# Minibinder mutations at a loop and helix site on TsaE

The target is the bacterial tRNA threonylcarbamoyladenosine biosynthesis protein TsaE: MSLTCLSQSEEQTEALGRRFGRCARPGDVLLLDGELGAGKTCFARGLARGLGVPDDVPVTSPSYTLLNQYSARLPLYHFDLYRLGEADELGEIGFEECLHGGGVTLVEWSGRFPELRLEGVCVDIVPGAGASERQLTFSARGERARAWLERCRQQEDTTS

The starting design is a 93-residue minibinder: SYALRLLRKYGGKDEGLLKFIREYFRAQGLDPNKIHTAEEMRDVRREVIEAAVAHGDLAIARNLVFVVGRHYKEREARKAFYREYRRAWRRQR

Predicted complex (target, then binder):
Amino acid sequence: MSLTCLSQSEEQTEALGRRFGRCARPGDVLLLDGELGAGKTCFARGLARGLGVPDDVPVTSPSYTLLNQYSARLPLYHFDLYRLGEADELGEIGFEECLHGGGVTLVEWSGRFPELRLEGVCVDIVPGAGASERQLTFSARGERARAWLERCRQQEDTTS
Amino acid sequence: SYALRLLRKYGGKDEGLLKFIREYFRAQGLDPNKIHTAEEMRDVRREVIEAAVAHGDLAIARNLVFVVGRHYKEREARKAFYREYRRAWRRQR
Repeated sequence: MSLTCLSQSEEQTEALGRRFGRCARPGDVLLLDGELGAGKTCFARGLARGLGVPDDVPVTSPSYTLLNQYSARLPLYHFDLYRLGEADELGEIGFEECLHGGGVTLVEWSGRFPELRLEGVCVDIVPGAGASERQLTFSARGERARAWLERCRQQEDTTS
Repeated sequence: SYALRLLRKYGGKDEGLLKFIREYFRAQGLDPNKIHTAEEMRDVRREVIEAAVAHGDLAIARNLVFVVGRHYKEREARKAFYREYRRAWRRQR
């Protein structure tokens, strides 16, 4: 199942992320992809806010490091694989513990290592026709991801 | 430890860990802009793991170990470094 949405603003992109945060359950994984400047940070911030991360806590992508962690109704583990050298390094630094730790895991740049075969809701963000317009494509890899996407869809009366 | 003091001073986010690497590696006689052999990294390995565990914040510890791990020349030595970190962390449970 694949859904495509148009966002006309950063606020709309953030609102889509917030919906996923509100619907998230323990162990949910989101795989966030898009070019630099596509709106990934807006979506990630929305996800964090929907989980309950306070508005005064900055939500930024890890750019030199690997992981930012936030406290909320579920812990949020925000990974960025941009600087990862090899796929198996994730296991060696304990990535699986985050996946099984009962929180929500957000992974940027997961497409760098397709051999990892990560399961989760895939969100691909590309520019739209206007400067602020973005096209977001949502799909699911795995049963848990399908359930999360369906919860988000049913809550919003999504049009396709 | 010196590594722990620097980690607390600069924090575990991007800019802070860049400052940590530069200052700590210079203090160890290492070039912060190069990758190094496992032999060259021997003392760094021990002290970084001790600092990560002593700091106690999981995200900061993982970030420190990850950015230091990027300075290993040999893939297997880097993996051994990560495994030793994980073992040391678990002992603190």

The site has two parts. A target loop from P62 to L66, leading into a strand with L67 and Q69, offers backbone groups and packing surfaces to binder helices 2 and 4. An acidic stretch, with target E86, D88, E89, E92 and E97 around the nonpolar I93, mostly faces the basic helix 5.

All structures here are predicted, and every binding outcome is computed from them rather than measured. Each mutant is compared with the baseline, the best design up to that point. Residues belong to the binder unless marked as the target's.

## N63V

N63, on helix 4, rests against target T65 and hydrogen bonds to the backbone of target L66 and L67. With valine here, predicted affinity decreases sharply. The mutant cannot be placed reliably on the target, so its contacts are unknown. Valine has no side-chain amide, and losing the backbone hydrogen bonds is the likely cost.

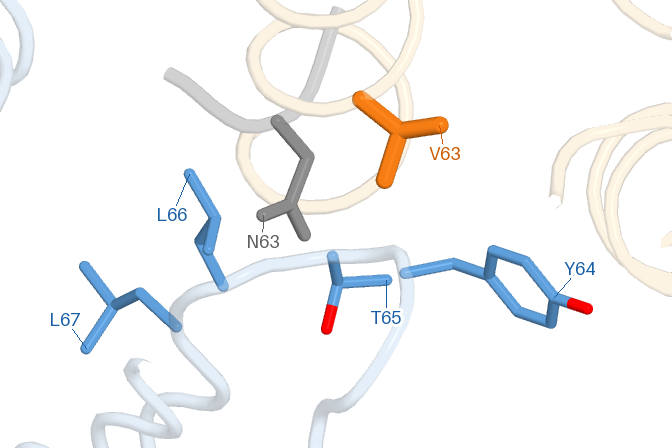
N63V beside target Y64, T65, L66 and L67, with the old side chain in gray, the new one in orange and target residues in blue. The close-ups each come from a single predicted structure, whose polar contacts are dashed; the text counts only contacts that most of the models share.

## V67F

A turn further along helix 4, V67 touches target Y64 and T65. Phenylalanine is expected to hurt. No dependable complex emerges, but the ring may be too large for a space that suits valine.

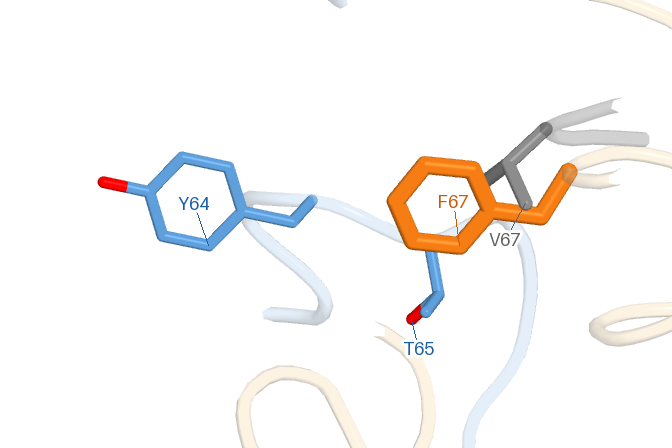
V67F with target Y64 and T65.

## F66L

F66, also on helix 4, lies against target T65, L66 and L84. The leucine mutant is a predicted loss, and its position on the target is uncertain. Leucine is still hydrophobic, which suggests that the size or flat shape of the ring matters too.

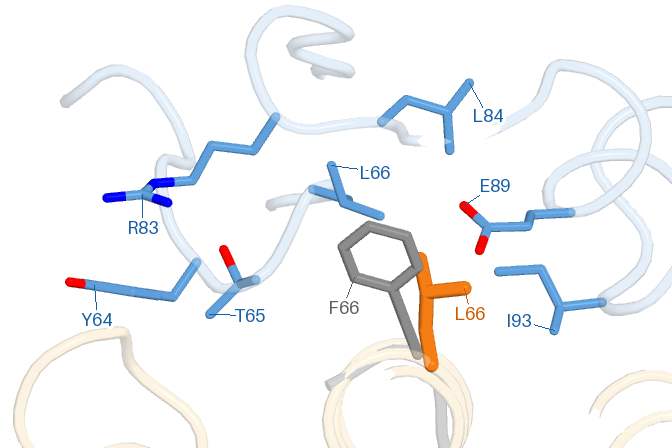
F66L among target residues including T65, L66, L84 and I93.

## Y85W

Y85, on helix 5, has no consistent contact with the target. Tryptophan makes predicted binding much stronger, and this mutant becomes the baseline.

W85 reaches target I93, which F66 now touches as well. Binder R83 meets target E92, and K79 gains a salt bridge to target E86 as R78 loses its own. The larger indole probably completes a nonpolar cluster around target I93, helping helix 5 settle along the acidic stretch.

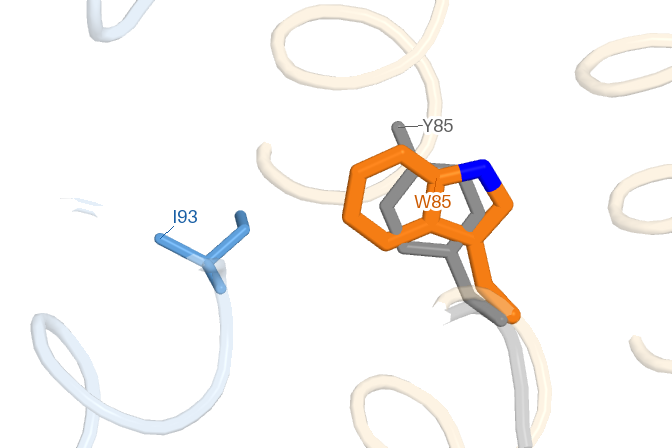
Y85W next to target I93.

## V67M

Methionine replaces V67, the helix 4 residue seated against target Y64 and T65. The result is a large predicted loss. M67 keeps only target T65, while D14 loses its packing against target S63 and L17 parts from target Y64. R86 gains contact with target E92. Together with V67F, this suggests that a larger side chain, rigid or flexible, disturbs the fit against the loop.

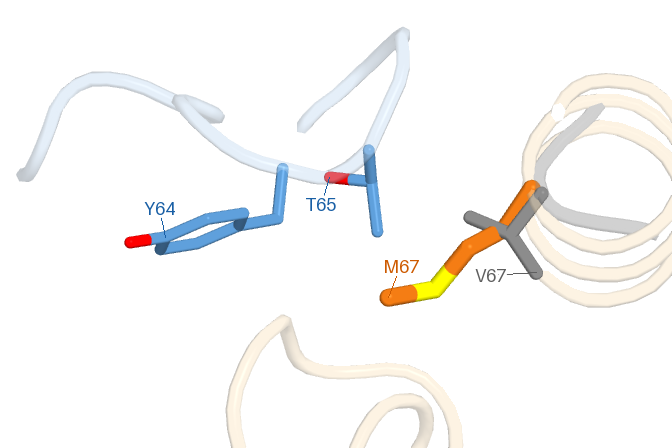
V67M beside target Y64 and T65.

## L17Y and R83K

L17, on helix 2, contacts target Y64 and T65, and binder R83, on helix 5, forms a salt bridge with target E92. With tyrosine and lysine in their places, predicted binding is weaker.

Y17 touches the same residues, while K83 stays against target E92 without the salt bridge. Elsewhere, R78 pairs with target E86 and R86 meets target E92. The lost charge pair or the bulkier tyrosine could be responsible, but the mutations are not tested separately.

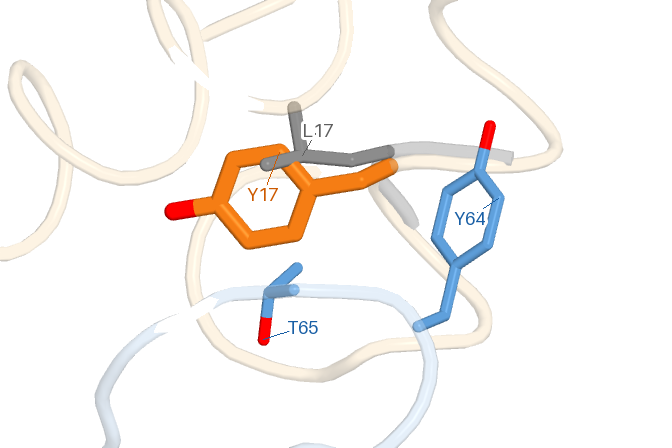
L17Y with target Y64 and T65.

## N63Y and R86Y

Both positions become tyrosine. In the baseline, N63 bonds to the backbone of target L66 and L67. R86, on helix 5, bonds to the backbone of target G91, touches target I93 and G94, and pairs with target E97.

Predicted affinity falls steeply, and no reliable binding arrangement is found. A ring at 63 probably cannot reproduce the amide's hydrogen bonds, and tyrosine at 86 gives up the positive charge. Either or both could account for the drop.

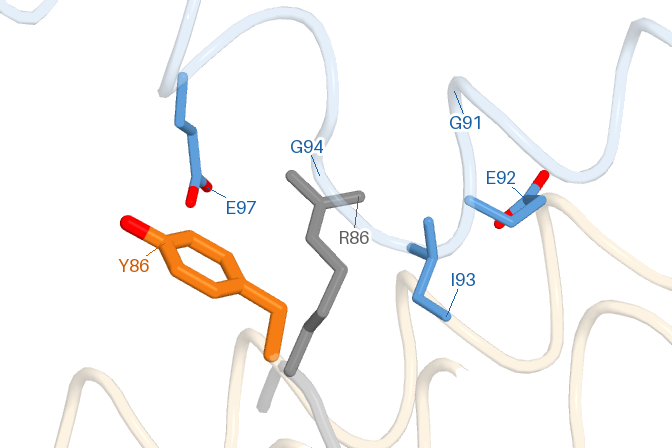
R86Y, overlaid on the earlier design's pose, with target G91, E92, I93, G94 and E97.

## F66N

Asparagine replaces F66, whose ring now spans target T65, L66, R83, L84 and I93. This is expected to hurt badly. The modelled complex is too uncertain to read contacts from. A small polar group presumably leaves this largely nonpolar patch uncovered, in keeping with the preference for a broad ring suggested by F66L.

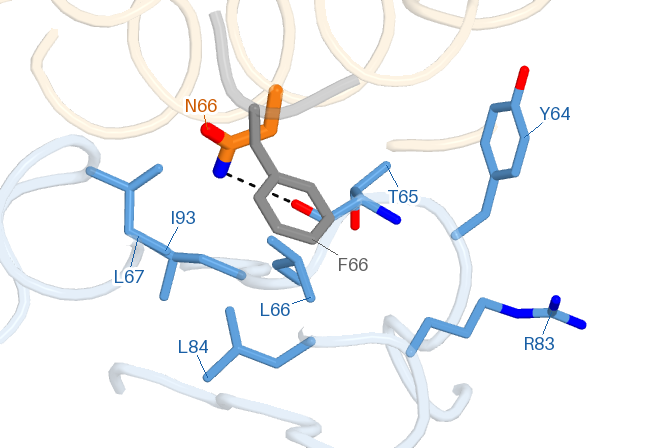
F66N amid target residues including T65, L66, R83, L84 and I93.

## N63T

N63 touches target T65 and L67 while bonding to the backbone of target L66 and L67. Changing it to threonine leaves predicted binding far weaker, with no trustworthy placement on the target. Threonine can hydrogen bond, but it is shorter and branches close to the backbone. The valine, tyrosine and threonine mutants all fit a need for asparagine's particular reach and geometry.

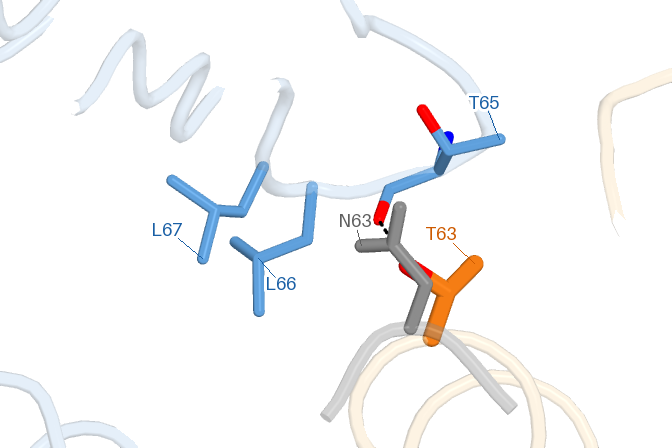
N63T beside target T65, L66 and L67.

## L18K and R75H

L18, on helix 2, leans on target Y64, and R75, on helix 5, makes a salt bridge with target E86. Lysine and histidine together bring a predicted gain, and both join Y85W in the baseline.

K18 still touches target Y64. H75 contacts target E86 and E89 and hydrogen bonds to target D88 and E89. Nearby, R62 adds target L66 and K79 adds target E89, while D14, R62 and N63 each give up some contact. Histidine may fit the acidic stretch more closely, and lysine may suit a partly exposed position, but neither can be credited alone.

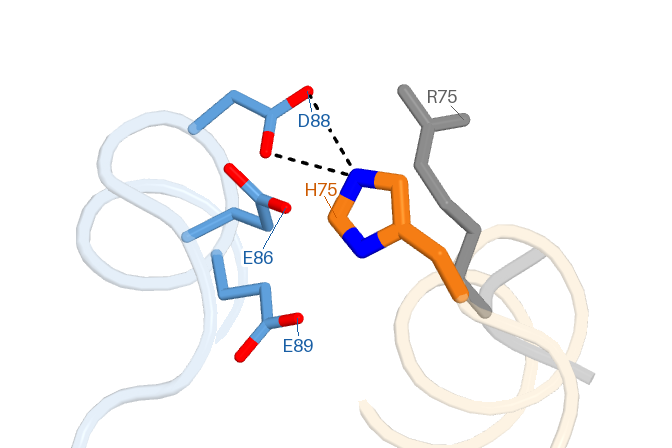
R75H with target E86, D88 and E89.

## D14Q and H75N

D14, on helix 2, hydrogen bonds to the target backbone from S63 to T65 and to the target T65 side chain. H75 bonds to target D88 and E89. With glutamine and asparagine substituted, predicted affinity is essentially unchanged, and the baseline stands.

Q14 keeps the backbone bonds to target S63 and Y64 but loses target T65, and L17 leaves the loop. N75 bonds to target E86, which also gains a salt bridge from K79. Gains and losses may cancel, or both positions may tolerate other polar residues.

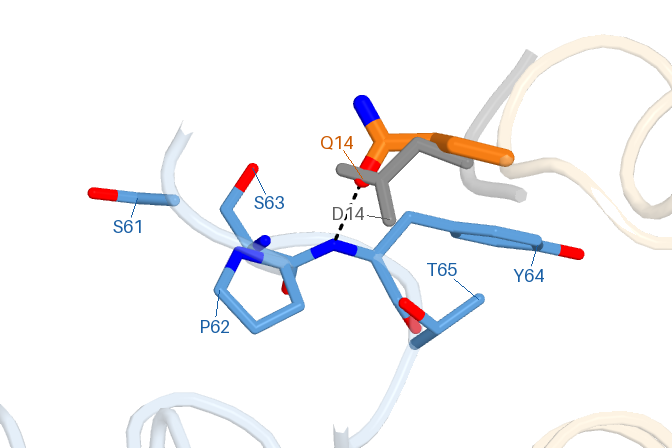
D14Q along target S61, P62, S63, Y64 and T65.

## K79R

K79, on helix 5, lies among target D88, E89 and E92 and forms a salt bridge with the aspartate. Arginine makes no appreciable difference to predicted binding and is not carried forward. R79 bridges both target D88 and E92, but it and R78 lose packing with target E89, and L17 loses target Y64. Either positive side chain seems adequate here.

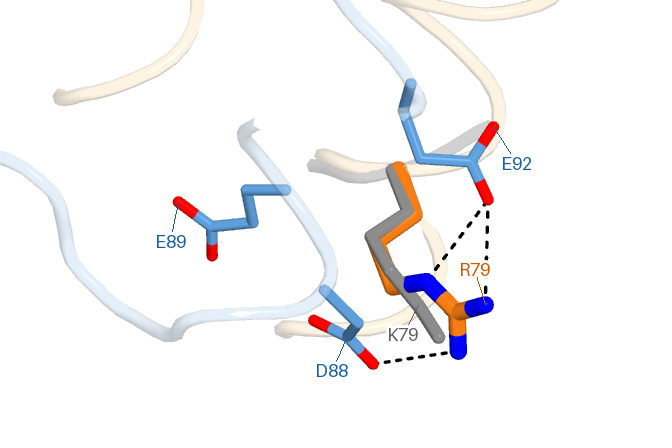
K79R facing target D88, E89 and E92.

## R62I

R62, on helix 4, touches target L66 and I93, bonds to the target I93 backbone and forms a salt bridge with target E97. With isoleucine, predicted affinity increases, and the mutation enters the baseline.

I62 nestles against target L67, I93 and G94. L58 now reaches target E97 and C98, and D14 regains its packing with target S63, although H75 lets go of target D88 and E89. A compact hydrophobic residue probably suits this nonpolar spot better than arginine. The salt bridge may be dispensable because R86 and R90 also pair with target E97.

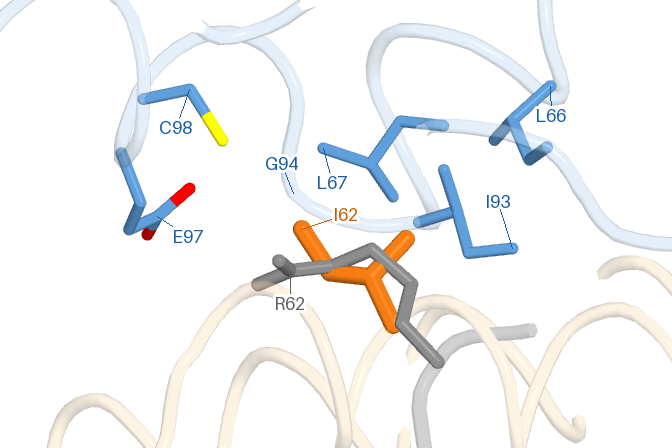
R62I among target L66, L67, I93, G94, E97 and C98.

## D14N and W85Y

D14 hydrogen bonds along target S63 to T65, while W85 covers target I93 and bonds to its backbone. Asparagine at 14 combined with a return to tyrosine at 85 is expected to hurt.

N14 keeps most of the loop bonds, losing that to the target S63 backbone. Y85 only grazes target I93, I62 loses target G94, and R86 loses target E92. Given the earlier result for Y85W alone, removing the indole is the likelier cause, though neutralizing D14 may contribute.

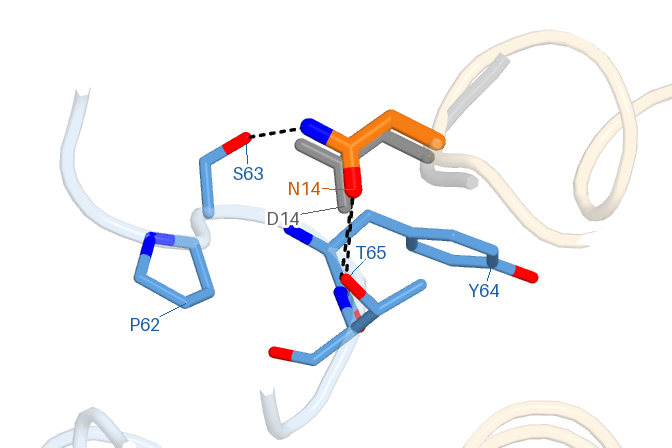
D14N beside target P62, S63, Y64 and T65.

## R8K

R8 sits on helix 1 and makes no lasting contact with the target. Predicted binding stays about level with lysine, so the baseline is retained. K8 does not engage the target either, which probably explains why this charge-preserving swap matters so little.

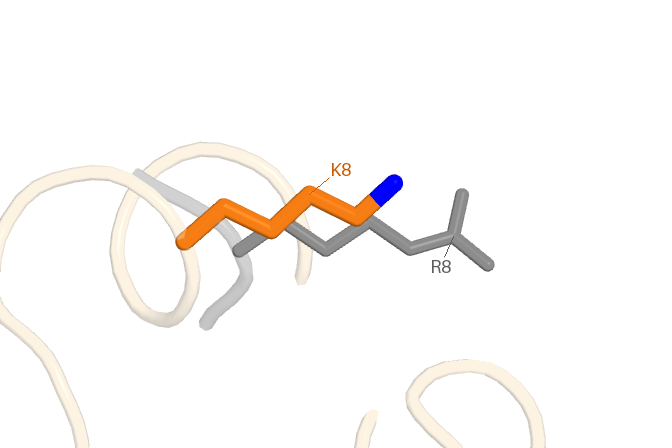
R8K, with no target residue near enough to draw.

## The final design and what the predictions favor

The best design of the series carries L18K, R62I, R75H and Y85W: SYALRLLRKYGGKDEGLKKFIREYFRAQGLDPNKIHTAEEMRDVRREVIEAAVAHGDLAIAINLVFVVGRHYKEHEARKAFYREWRRAWRRQR

Its interface is modelled with confidence, and its predicted binding is much stronger than that of the starting design.

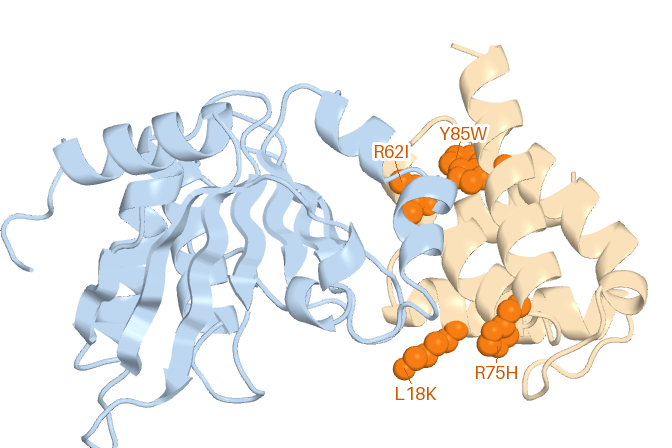
The whole final complex, with the target in pale blue, the binder in pale orange and side chains that differ from the start as orange spheres.

Against the target loop, the predictions favor a precise fit: asparagine at 63 to bond with the backbone, a broad phenylalanine at 66 and a compact valine at 67. Replacing N63, shrinking F66 and enlarging V67 are all expected to hurt. D14 supplies further backbone hydrogen bonds, with L17 and K18 against target Y64, although these positions are varied only in double mutants.

Around target I93, the predictions favor hydrophobic cover from tryptophan at 85 and isoleucine at 62, each supported by a single mutation. Tyrosine at 85 and arginine at 62 are best avoided, despite the salt bridge the arginine offers.

Along the acidic stretch, the favored design presents a polar H75 and the basic R78, K79, R83, R86 and R90. Lysine and arginine serve about equally at 79, while the double mutants give tentative reason to keep arginine at 83 and 86. Overall, the predictions favor a close fit to the loop and a nonpolar center over target I93, bordered by positive charge.